Target, a FeoA family protein from Eubacteriales: MVGTLVSGMMNEACKFEGTSDCSIKNLSEAEVDVEYTIKAIETDDEEMKSFLFTLGCYEGEKVTVISVLAENYVISVKDARYSIDLELAQAISV

Starting nanobody: QVQLQESGGGLVQPGGSLRLSCIASGRTDSIGVMGWFRQVPGKERTFVSGILWTRGTTYYVNSVKGRFTISRDRAKNTVYLQMNSLKPEDTAVYYCAAAERGEEFAYWGQGTQVTVSS

Co-folded model of the target and the binder:
Amino acid sequence: MVGTLVSGMMNEACKFEGTSDCSIKNLSEAEVDVEYTIKAIETDDEEMKSFLFTLGCYEGEKVTVISVLAENYVISVKDARYSIDLELAQAISV
Amino acid sequence: QVQLQESGGGLVQPGGSLRLSCIASGRTDSIGVMGWFRQVPGKERTFVSGILWTRGTTYYVNSVKGRFTISRDRAKNTVYLQMNSLKPEDTAVYYCAAAERGEEFAYWGQGTQVTVSS
């Protein structure tokens, strides 16, 4: 059964169908305090890749957005919290 | 083939400040990220701050955001860490680190002790 793409989903219109069309693309679209699994690191910037890998941001790892203020994100990866920006959040596909 | 040399550690009172410096030498043309890590005895090194070398974008472990500032001077192959409002929990050996583009950090300095104590 799909679907517990339940209340708190980013797209209310998707409640009716509960499909991958309701999923978010990257961490910048994430709900606060919802745990996601990293699908990929999607950037051509090799400096950003190096940094994200250092934080443990690999496919299959868990990530949670703890807070968002303007374009500043606090994220949790492997029980550590990091302050990142919108561009880095957009590079983390979930 | 990349050598890193830190300086600037020391003993300071809570609320005080220190500035760390790290000079990279050798084959530095492939460096894509530099940063700082710290280690408390008996624990693993943990990330403190990093700077993307070409773009200059900075990132921090959340506990130091607003107190620590990383910066770099590309012409001198030097990275700095300005540490303000220091707390006893900031006491650690601080390591400068560098990563080649697309790779994890692989180059490390010898470390400099920072001690925050009243």

Residues are numbered sequentially along each chain, not by an antibody scheme. All structures and binding effects here, however plausible, are computed predictions rather than measurements.

The site centers on a target helix, E46 to L55, and a strand, R81 to D85. The nanobody's CDR2 meets the acidic target residues D45, E47, D85 and E87, while CDR3 lies along the helix. Its framework contacts both helix and strand. Each candidate is made from the best design so far, called the parent sequence, and compared with it.

## Candidate 1: positions 55 and 59

The predicted affinity flag for R55->Y/Y59->A points down. In CDR2, tyrosine 55 rests against target D45 but lacks the charge for arginine's salt bridges to D45 and E87. Alanine 59 reaches only target F51, giving up I84, L88 and a hydrogen bond to D85. Either loss could be responsible.

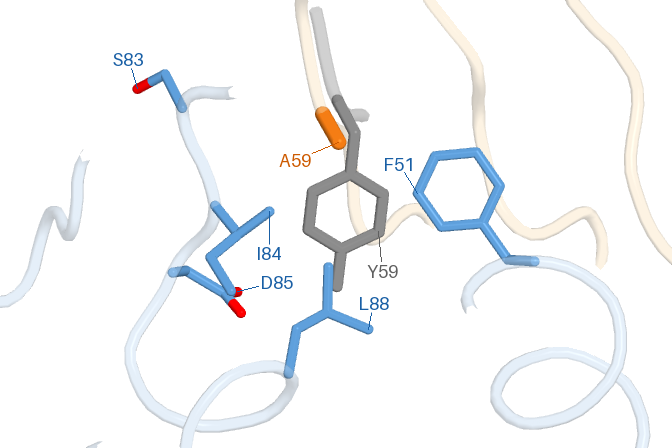
Y59->A beside target F51, S83, I84, D85 and L88, with the old side chain gray, the new one orange and the target blue. Here and below, any dashes link polar atoms that lie close in one sampled model; only those that persist from model to model count as bonds in the text.

## Candidate 2: positions 99 and 100

It seems that A99->V/E100->R is unfavorable to predicted binding. In CDR3, valine adds packing against target S50, but arginine loses the backbone hydrogen bond that E100 makes there. Binder G102 also loses its bonds to target E46 and S50, suggesting a displaced loop.

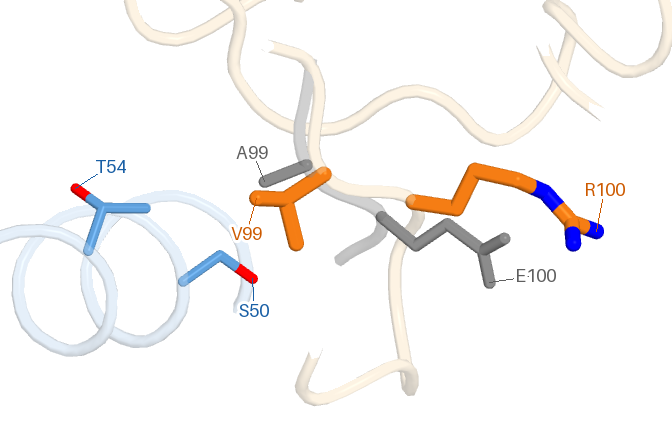
A99->V/E100->R with target S50 and T54.

## Candidate 3: positions 102 and 105

Per the model, G102->I/F105->Y probably lowers affinity sharply. Isoleucine keeps the backbone bond to target E46 but loses the one to S50, and tyrosine leaves target T54. The loop may need glycine's small size and flexibility, though the two mutations cannot be separated.

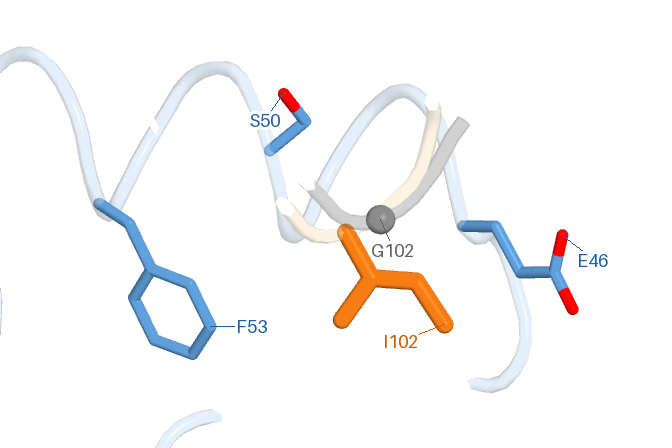
G102->I with target E46, S50 and F53.

## Candidate 4: positions 59 and 103

My read on Y59->W/E103->T is a large loss in predicted affinity. In the parent sequence, Y59 lies against target F51, I84 and L88 and bonds to D85, while binder E103 makes a backbone bond to target S50. Tryptophan may be too bulky, but the candidate cannot be placed reliably, so its contacts are unknown.

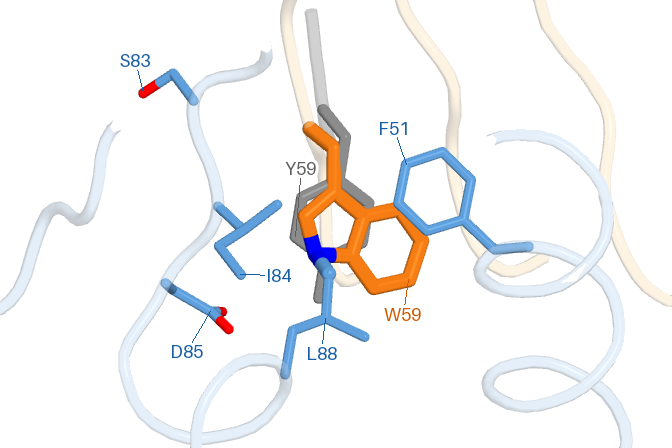
Y59->W with target F51, S83, I84, D85 and L88.

## Candidate 5: positions 104 and 105

In the modelled complex, E104->Y/F105->R is a strongly affinity-reducing change. Tyrosine packs against target F53 and Y58 without glutamate's hydrogen bond to Y58. Arginine fails to replace phenylalanine on target T54, and binder F37 loses that contact too. A charged side chain may be a poor partner for the threonine's methyl group.

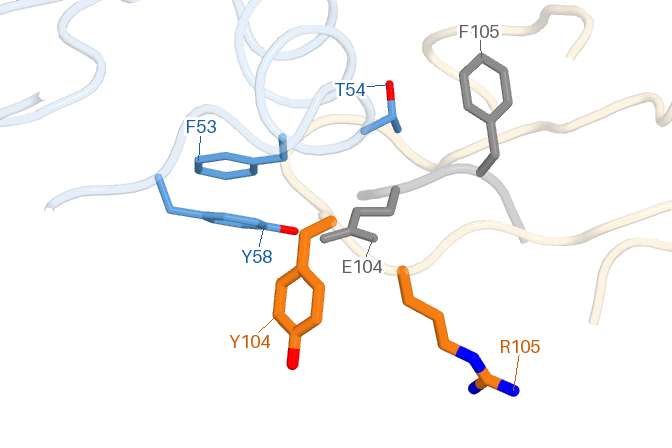
E104->Y/F105->R with target F53, T54 and Y58.

## Candidate 6: positions 53 and 105

W53->R/F105->S is flagged for lower predicted affinity. Position 53 holds target E47 through a backbone bond, which arginine preserves. The clearer loss is at 105, where small, polar serine no longer rests on target T54.

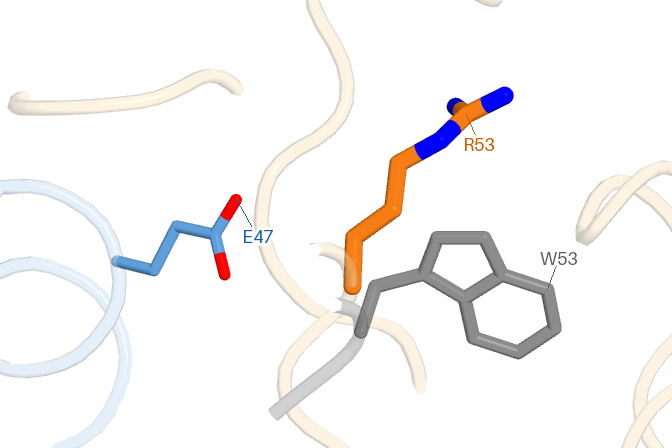
W53->R with target E47.

## Candidate 7: positions 102 and 105

Placed in the parent sequence, G102->F/F105->Y appears unfavorable to computed binding. Phenylalanine leans on target E46 but forfeits both of glycine's hydrogen bonds, and tyrosine again leaves target T54. The contacts do not explain why this costs less than candidate 3.

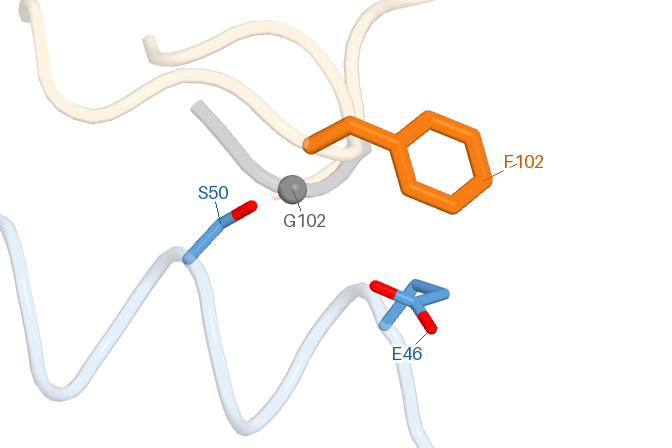
G102->F with target E46 and S50.

## Candidate 8: positions 32 and 55

According to the model, G32->A/R55->S probably lowers affinity a great deal. G32, in CDR1, only grazes target E47, whereas R55 pairs with target D45 and E87. Serine has neither the reach nor the charge to do that. This is a plausible cause, but no dependable binding geometry emerges to check it against.

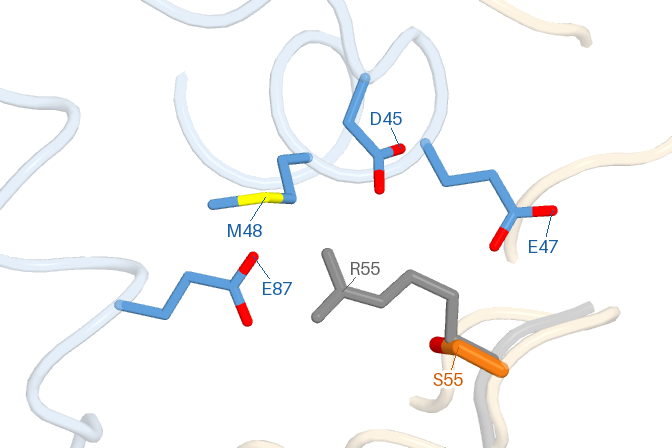
R55->S laid onto the parent sequence's pose, with target D45, E47, M48 and E87.

## Candidate 9: positions 53 and 101

I read W53->K/R101->H as a probable loss in modelled affinity. Lysine keeps the backbone bond to target E47, and histidine, like arginine, only brushes target E46, E47 and S50. These unchanged contacts leave the result unexplained.

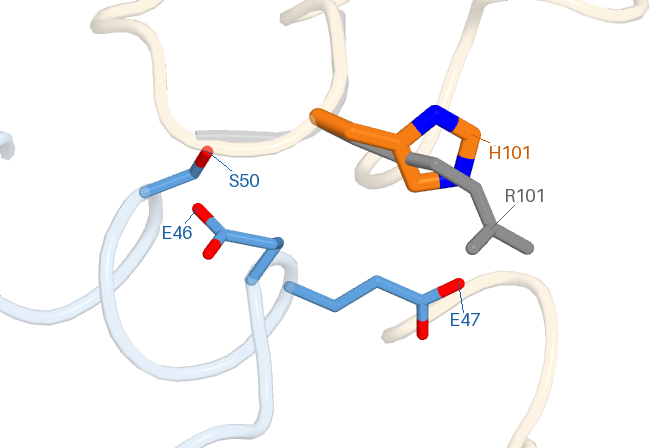
R101->H with target E46, E47 and S50.

## Candidate 10: positions 104 and 105

For the bound nanobody, E104->P/F105->P is predicted to enhance affinity. P104 packs against target F53 and Y58, giving up the hydrogen bond, while P105 stays on target T54. Binder V33 gains target S50 and F51, and binder F47 gains target T54, although two framework contacts with the target's strands lapse. Proline restricts the backbone, so the pair may hold CDR3 in a shape that fits the helix. This becomes the parent sequence.

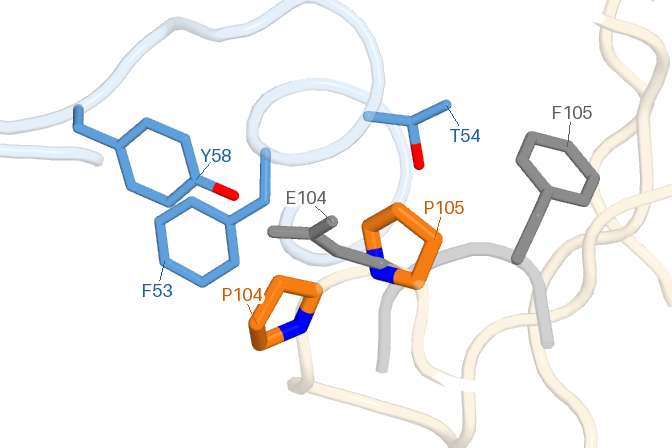
E104->P/F105->P with target F53, T54 and Y58.

## Candidate 11: positions 32 and 57

The predicted affinity flag for G32->A/T57->N points up. With its added methyl group, A32 settles against target E47, while binder V33 and W53 lose their contacts there. N57, like the threonine before it, only skims target D85. The new packing may help, though neither mutation is tested alone. Since alanine is tolerated here, R55->S looks the likelier culprit in candidate 8. Both A32 and N57 are carried forward.

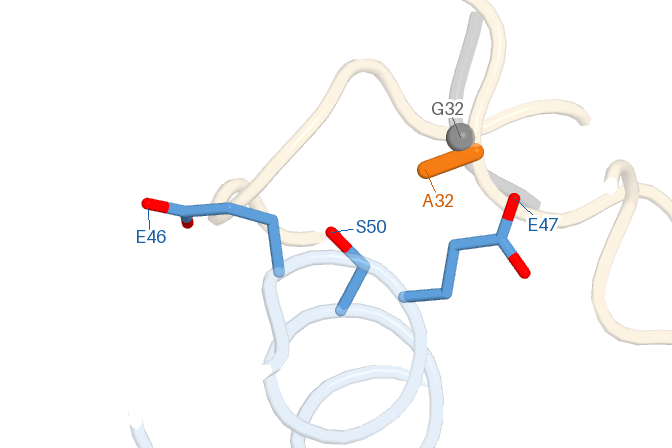
G32->A with target E46, E47 and S50.

## Candidate 12: positions 29 and 58

It seems that D29->S/T58->A is favorable to predicted binding. Neither position, in CDR1 and CDR2 respectively, has a lasting target contact before or after, so the effect is presumably indirect. Binder W53 and Y60 regain backbone bonds to target E47 and S83, and binder N62 trades contacts with target Y82 and S83 for V74. Removing a negative charge may also suit this acidic site. Both mutations join the parent sequence.

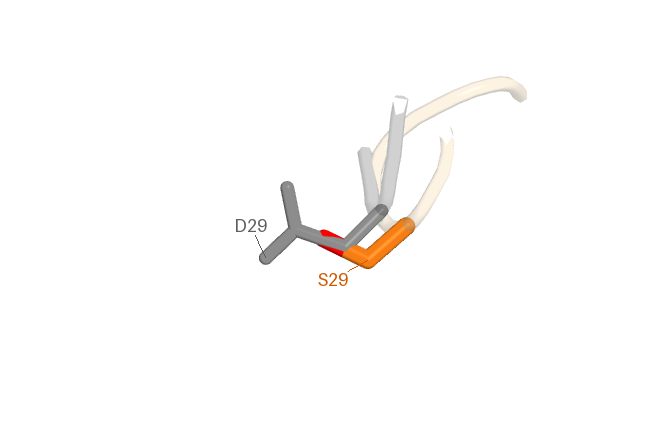
D29->S, with no target residue near enough to draw.

## Candidate 13: positions 59 and 102

Per the model, Y59->I/G102->P probably weakens binding severely. Isoleucine fits against hydrophobic target residues F51, L55, I84 and L88 but has no hydroxyl for D85. Proline, which lacks a backbone NH, replaces glycine's bonds to target E46 and S50 with packing on S50 and F53. Nonpolar contact apparently does not repay the lost hydrogen bonds.

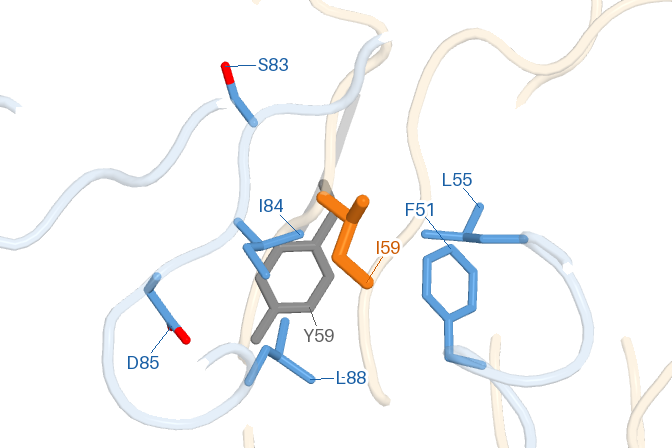
Y59->I with target F51, L55, S83, I84, D85 and L88.

## Candidate 14: positions 55 and 100

My read on R55->K/E100->Y is a steep fall in computed affinity. Lysine retains the salt bridges to target D45 and E87. Tyrosine, however, loses the backbone bond to target S50, and binder G102 loses one bond to target E46. That points toward CDR3, without showing that lysine is harmless.

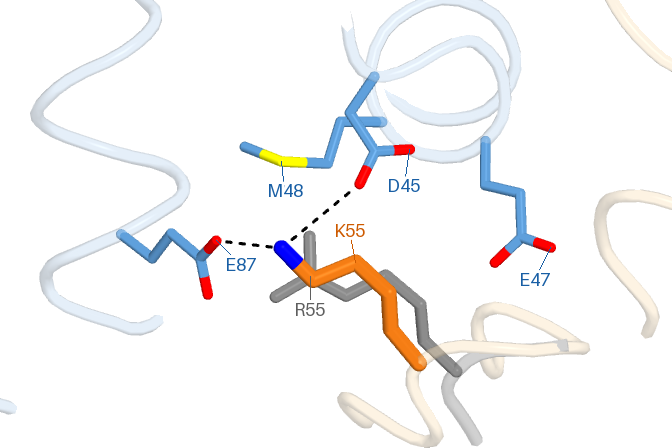
R55->K with target D45, E47, M48 and E87.

## Candidate 15: positions 53 and 105

In the modelled complex, W53->R/P105->H is a strongly affinity-reducing change. Arginine again keeps the backbone bond to target E47. Histidine leaves target T54, as do binder F37 and F47, suggesting that position 105 supports a shared nonpolar patch.

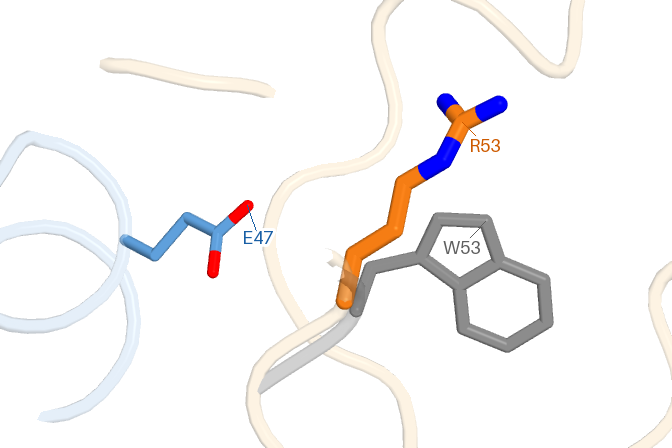
W53->R with target E47.

## Candidate 16: positions 52 and 55

L52->Q/R55->G is flagged for much lower predicted affinity. Glutamine puts a polar group where leucine lies against target E47 and F51, and glycine removes the charge that pairs with target D45 and E87. Either could loosen CDR2, but the modelled placement is too uncertain to show new contacts.

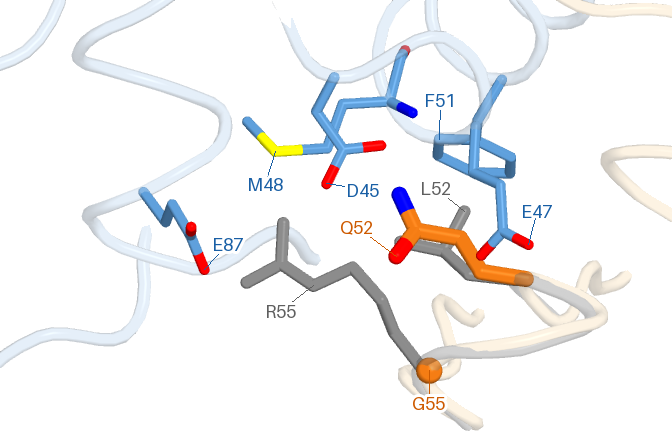
L52->Q/R55->G laid onto the parent sequence's pose, with target D45, E47, M48, F51 and E87.

## Candidate 17: positions 54 and 105

Placed in the parent sequence, T54->A/P105->L appears unfavorable to predicted binding. Alanine at binder position 54 keeps the backbone bond to target E47 but loses the bond from threonine's hydroxyl. Leucine still touches the target's T54, although binder F47 no longer does. The missing hydroxyl, a more flexible CDR3 or both could be responsible.

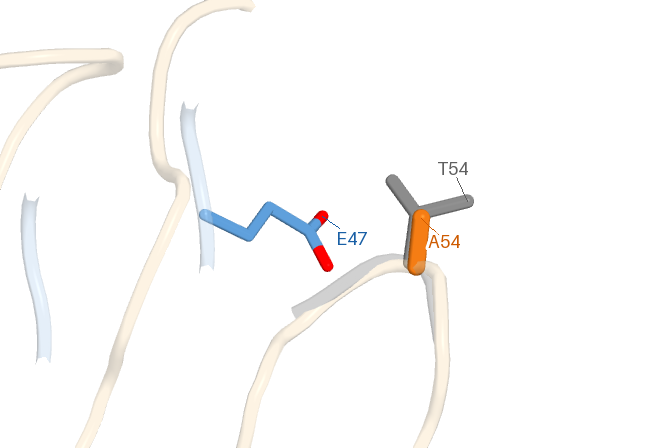
Binder T54->A with target E47.

## The resulting design

The best design is candidate 12, which carries D29->S/G32->A/T57->N/T58->A/E104->P/F105->P. It is predicted to bind far better than the starting nanobody, and its interface is modelled with confidence.

Final sequence: QVQLQESGGGLVQPGGSLRLSCIASGRTSSIAVMGWFRQVPGKERTFVSGILWTRGNAYYVNSVKGRFTISRDRAKNTVYLQMNSLKPEDTAVYYCAAAERGEPPAYWGQGTQVTVSS

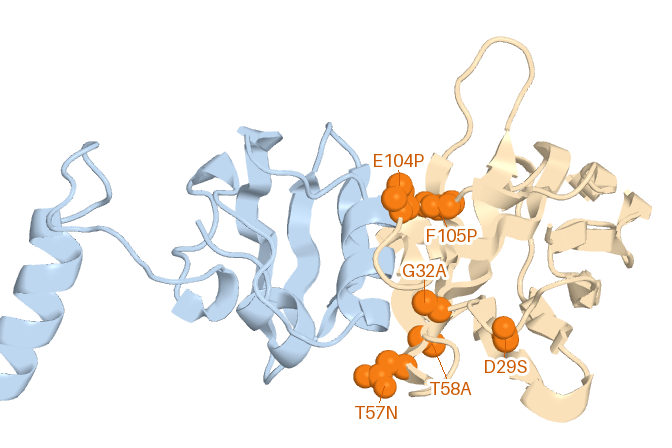
The final complex, with the target pale blue, the binder pale orange and side chains that differ from the start as orange spheres.

Because the mutations come in pairs, preferences at single positions are inferences. In CDR2, the predictions favor arginine at 55 for target D45 and E87, and threonine at 54 for target E47. They also favor nonpolar leucine at 52 and tyrosine at 59, whose ring covers target F51, I84 and L88 while its hydroxyl can reach D85. Binder framework residues F37, F47 and Y60 to N62 supply further contacts, though no candidate varies them.

Along the target helix, the predictions favor a binder with small, nonpolar alanine at 32, with E100 and G102 preserving backbone bonds to target S50 and E46, and with prolines at 104 and 105 against target F53 and T54. They argue against removing the charge at binder position 55, replacing tyrosine at 59, enlarging 102 or putting a polar or charged side chain at 105.